Our target is a protein from Actinomycetota annotated as "polyketide cyclase / dehydrase and lipid transport".

Here is its sequence: MPTVDLVDETYVVVERTRIAAVVADPQRWRAWWPGLDLAIFMDRGLDGIRWSVTGDLVGSCELWLEAHGDGVLVHYYLRADPTAPGSRSTARTLPDSSRGRREVDRLRRRQAMAWKRVIWALKDEMEGDRPPGESR

We start from this 86-residue minibinder: DDKKKLFLLSAALARKYLALLRSIVEANPGIDIEELVEGHKEKFFNDLKEALRENGAGGISDETVQKFTDDTMEFIEFLLEEEANQ

Computed backbone of the complex, before any changes:
Amino acid sequence: MPTVDLVDETYVVVERTRIAAVVADPQRWRAWWPGLDLAIFMDRGLDGIRWSVTGDLVGSCELWLEAHGDGVLVHYYLRADPTAPGSRSTARTLPDSSRGRREVDRLRRRQAMAWKRVIWALKDEMEGDRPPGESR
Amino acid sequence: DDKKKLFLLSAALARKYLALLRSIVEANPGIDIEELVEGHKEKFFNDLKEALRENGAGGISDETVQKFTDDTMEFIEFLLEEEANQ
């Protein structure tokens, strides 16, 4: 079971072709996931991308772009372990102790909040001057 | 579509609460942010329920509304804490 096992759903009022192009841009990945190297594992085009992940974490990452009404429901999955010191690809298991559990909780929260910051910003960028909560 | 309404209404309410709570933190340096956010969770929940009802999505369960409330308020707390530490 991976140390980080995150799922997020965010609705973005945008054409799927436009957000798919943004998701496919490797310069975006460097900004969104600092400290991680992402290699495309499966390119689903307009439906999104699944990556293998190395670096500060080792595992997999996915964005699935579900067309939904006049927008896109963006599904985020991150399933990864922290890497051992001196490695970008060797998973380490955090100790089953109160200190280890606190470290796990901090890692999970940091990754969840980092993604929420990314996707909130992307939503604002894609929707432009659109008033919050307004439907097309 | 109830799901679309939930996401849209939750996002709009989140922006409103972030603006409100940010202004309180700015006016009260040193305030306990965790306590402030916790104190607004019930009102957020009730506001989201009412917004959903007013928009024809009143059938969404209390469990789902609570989940969105908790997730949203946790993120707001994170943003306010980060801003206070800059």

Every structure and binding outcome here is computed, with no measurement behind it.

Our first candidate is F78I+E82S, and the predicted verdict is greatly reduced binding. On the binder's third helix, F78 rests against target M113 and R117, while E82 forms a salt bridge with that same arginine. The variant cannot be placed reliably, perhaps because ring and charge disappear together. The starting design remains our template, the best design so far.

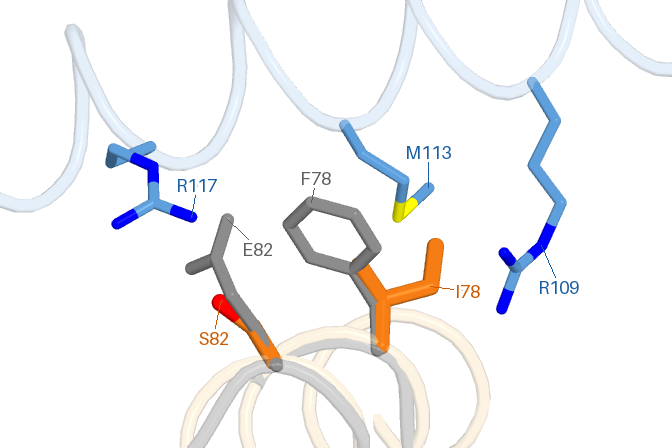
F78I+E82S is overlaid on the earlier pose near target M113 and R117, with old side chains gray, new ones orange and target residues blue. The close-ups each come from a single predicted structure, whose polar contacts are dashed; the discussion ignores those that don't recur across predictions.

With D1E+F78K, modelled engagement of the target wanes sharply. Binder D1 normally hydrogen-bonds to target H68, but again we get no trustworthy pose to compare. A lysine at binder position 78 would bring positive charge near target R109 and R117, a plausible source of repulsion.

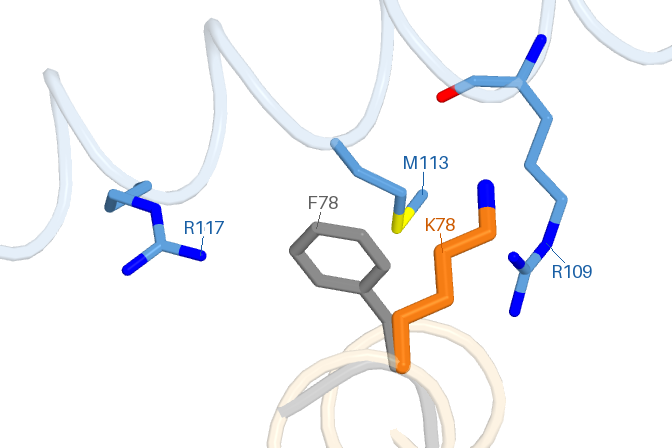
F78K is overlaid on the earlier pose beside target R109, M113 and R117.

Carrying K4R+F78Y, the design is predicted to bind more strongly than the template. In the binder's first helix, R4 keeps the lysine's packing against target Y11 and its salt bridge to D70. Binder Y78 stays against target M113 but leaves R117. Arginine's flat charged group may suit a site offering both a ring and an acid, though we cannot separate the replacements. Both go forward.

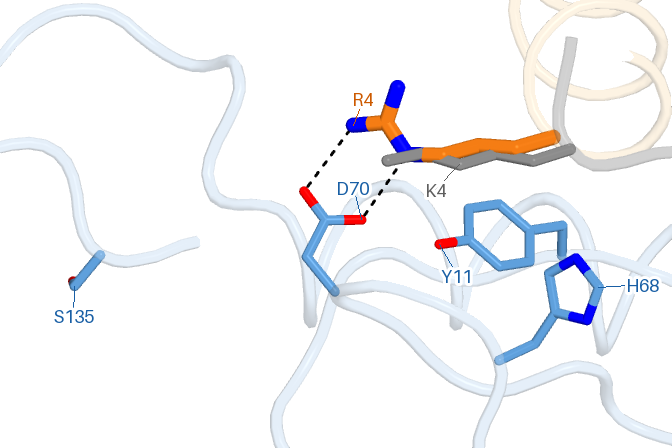
K4R is shown with target Y11, H68 and D70.

For Y78F+L79M, the computed interface is likely worse than the template's. Either ring at binder position 78 meets target M113. Binder L79 grazes target R117 and W120, whereas methionine grazes only R117. These small differences do not clearly explain the loss.

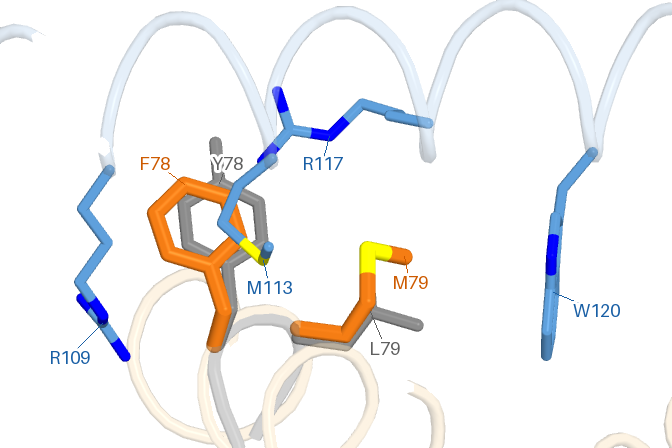
Y78F+L79M is shown with target M113, R117 and W120.

The predicted verdict on Y78F+E81Y is essentially unchanged binding. Binder F78 reaches target M113 and R117, while the new tyrosine at 81 gives up a salt bridge to target R109 and finds no lasting partner. The effects may cancel, or both may be small. We keep the template.

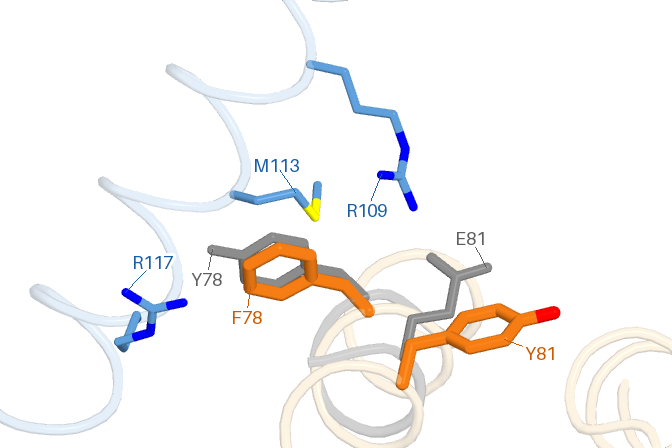
Y78F+E81Y is shown with target R109, M113 and R117.

Predicted engagement by the D1S+L8W+E77Q variant falls steeply. Binder S1 preserves the hydrogen bond to target H68, and position 77 has no stable contact either way. Binder L8, however, lies against target Y11, and tryptophan goes to V13 and P132 instead. The ring may be too bulky for leucine's place, and new packing of binder K3 and F7 against target L73 and T10, respectively, does not compensate.

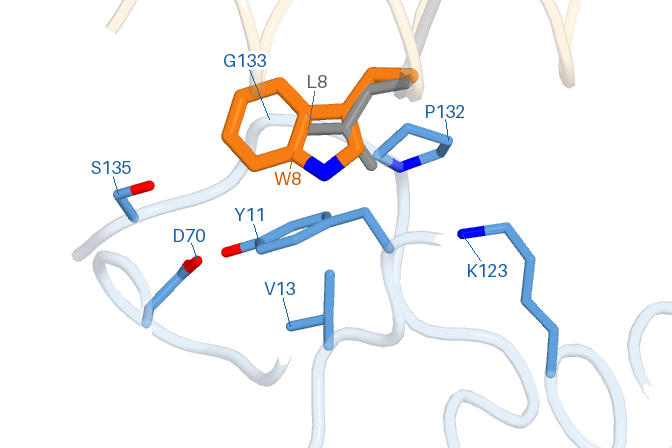
L8W is shown with target Y11, V13 and P132.

Carrying R4E+F7Y+E74D, the binder is expected to be weaker than the template. Its Y7 keeps the old packing and adds a hydrogen bond to target E9. But binder E4, although hydrogen-bonded to target Y11, now faces D70 with a like charge. The shorter binder D74 loses the salt bridge to target R109 and only brushes M113. The lost charge pairs probably outweigh the new bonds.

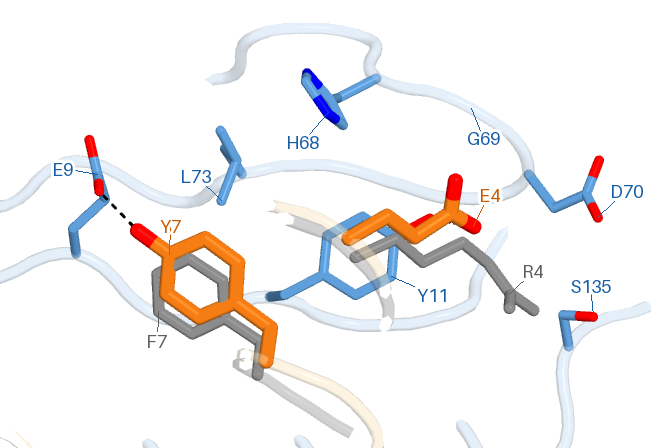
R4E+F7Y is shown with target E9, Y11, D70 and L73.

For L20E+N28D, the modelled interface is likely better than the template's. Binder position 20 is in the first helix and 28 is in a loop. Neither holds a contact with the target before or after, so contacts do not explain the gain. This becomes our template.

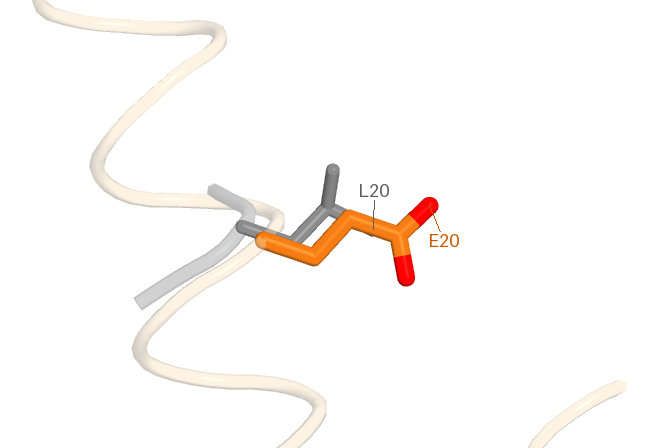
L20E is shown with no target residue near enough to draw.

The computed verdict on K3R+R4E is much weaker binding. Binder position 3 trades packing against target H68 for a salt bridge to E9. Binder E4 hydrogen-bonds to target Y11 and the D70 backbone, but once more sets acid beside acid where there was a salt bridge, a likely cost. Farther along, binder R15 gains a salt bridge to target E127 while approaching the positive K123.

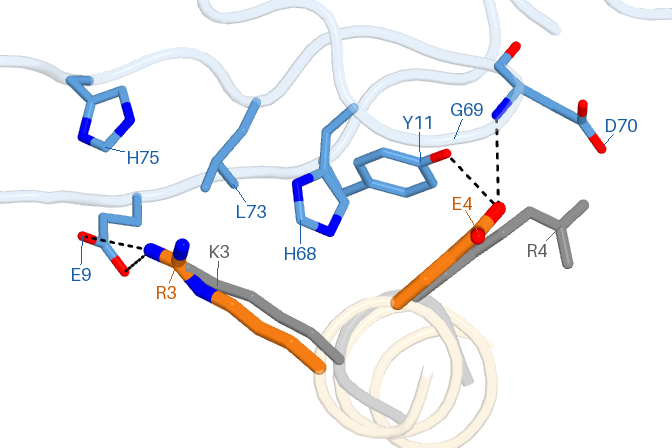
K3R+R4E is shown with target E9, Y11, H68 and D70.

With D1G+S10A+A19P, predicted engagement drops sharply. Glycine loses binder D1's hydrogen bond and packing with target H68, although binder K3 picks up target E9. Binder positions 10 and 19 have no lasting target contacts, but proline lacks the backbone hydrogen a helix needs. Either a disturbed first helix or the lost contact could be responsible.

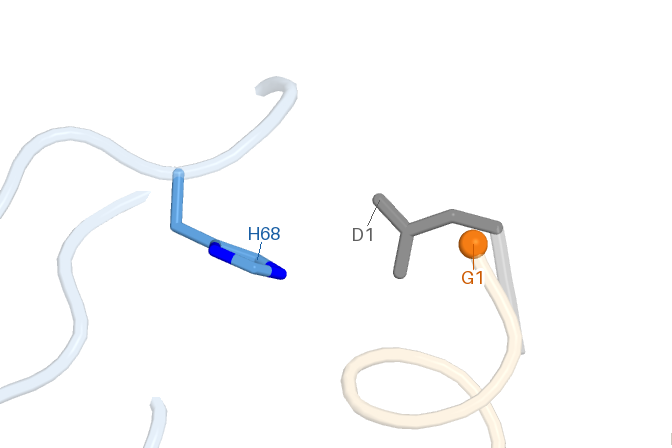
D1G is shown with target H68.

Carrying E74D+F75L, the binder is predicted to be far weaker than the template. Its F75 nestles among target M113, K116, R117 and W120, while leucine reaches only K116 and W120. Binder D74 again loses the salt bridge to target R109. Both side chains seem too small for the job, and new salt bridges from binder K3 and R15 bring no rescue.

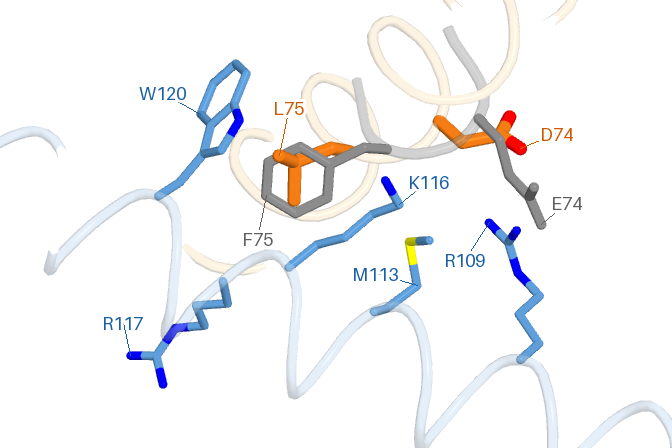
E74D+F75L is shown with target R109, M113, K116, R117 and W120.

For F7S+F75L+L79R, the computed interface is likely far worse than the template's. No dependable pose emerges, so we reason from the old contacts. Serine removes the binder ring lying against target E9, Y11 and L73, and leucine removes the ring at binder position 75. The new arginine may also repel target R117.

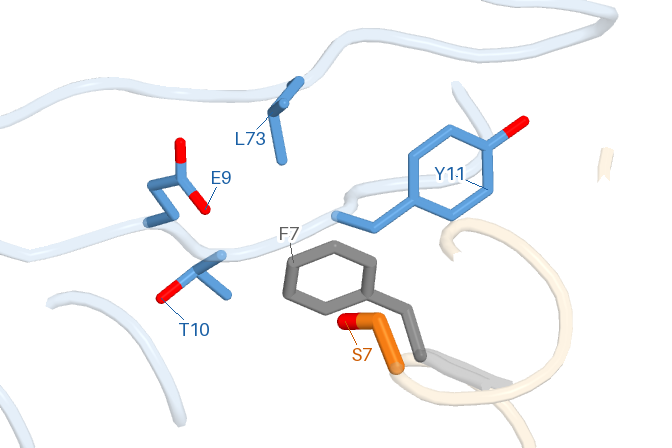
F7S is overlaid on the earlier pose near target E9, Y11 and L73.

The predicted verdict on R4H+R15M+Y78M is greatly reduced binding. In the template, binder R15 lies against target W120 and pairs with D124, just as binder R4 does with target Y11 and D70. The variant sits differently, with none of the replaced positions in stable contact. Losing both salt bridges may help unseat it.

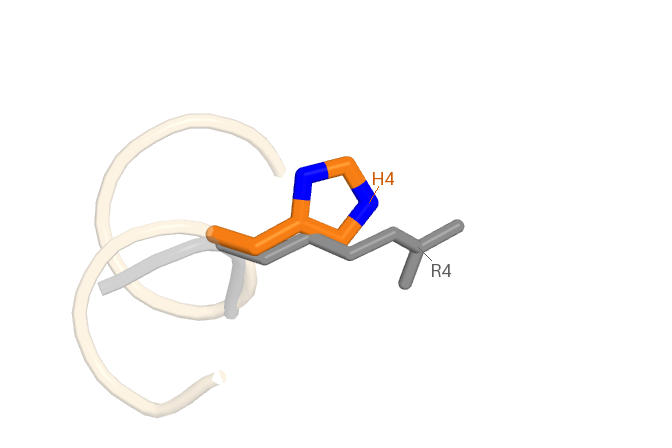
R4H is shown with the old binder overlaid on the new pose and no target residue within drawing range.

Modelled engagement by the R15M+F75W variant wanes severely. The pose changes, and neither new side chain holds on to the target. Methionine cannot replace the salt bridge to target D124, and tryptophan may overfill the space binder F75 occupies. We cannot tell which matters more.

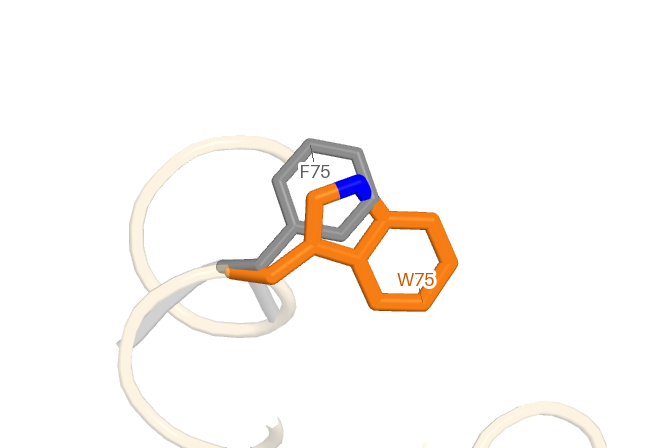
F75W is shown with the old binder overlaid on the new pose and no target residue near enough to draw.

Carrying F7V+L79E, the binder is expected to be much weaker than the template. Its E79 gains packing and a salt bridge with target R117. Meanwhile, binder V7 keeps target Y11 and L73 but exchanges E9 for T10, and binder L8 loses target Y11. Valine is small and poorly suited to helices, so looser packing here may cost more than the new salt bridge returns.

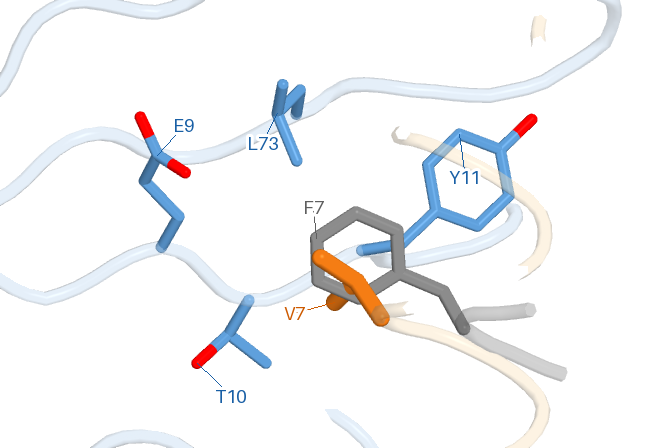
F7V is shown with target E9, T10, Y11 and L73.

For S10A+E26Q+T72N, the predicted interface is likely better than the template's. Binder positions 10 and 26 lie in the first helix and 72 in the third, all without persistent target contacts before or after. Alanine may steady its helix, but the contacts leave this gain unexplained. We keep all three replacements.

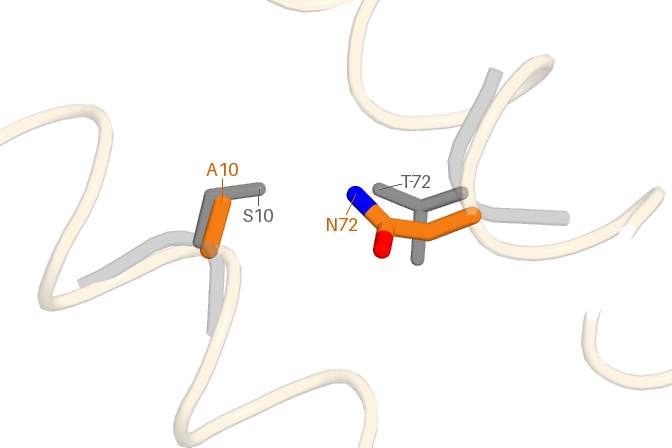
S10A+T72N is shown with no target residue close enough to draw.

Our best design, then, carries K4R+S10A+L20E+E26Q+N28D+T72N+F78Y. Its interface is modelled with confidence, and it is predicted to bind far better than the starting design.

Here is its sequence: DDKRKLFLLAAALARKYLAELRSIVQADPGIDIEELVEGHKEKFFNDLKEALRENGAGGISDETVQKFTDDNMEFIEYLLEEEANQ

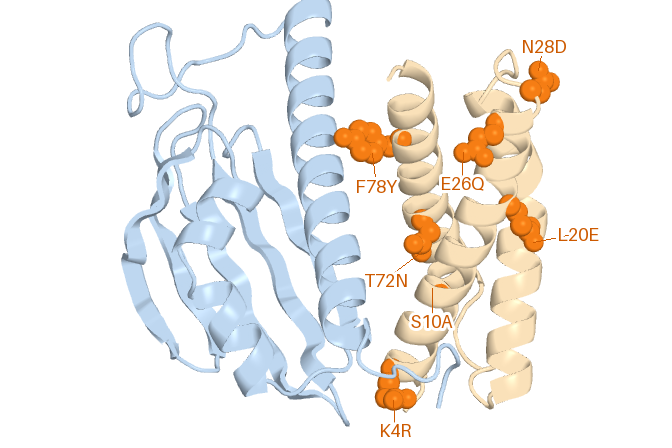
The whole final complex has the target in pale blue, the binder in pale orange and side chains that differ from the start as orange spheres.

So what does this target want? On the binder's first helix, the predictions favor arginines at 4 and 15, each meeting a target ring and acid: Y11 and D70 for one, W120 and D124 for the other. They also favor phenylalanine at binder position 7 and leucine at 8, against target Y11. Binder A14 and L18 add packing against target W120, and binder D1 hydrogen-bonds to target H68.

On the third helix, they favor glutamate at 74 to reach target R109, phenylalanine at 75 among target M113, K116, R117 and W120, and an aromatic ring at 78 against target M113.

They argue against an acid at binder position 4, positive charge at 78 or 79, proline within a helix, and shrinking or enlarging the central packing residues. Because the replacements always come in groups, these preferences are inferences. Finally, the predictions favor preserving that interface while exploring positions outside it, where gains can appear without any direct contact.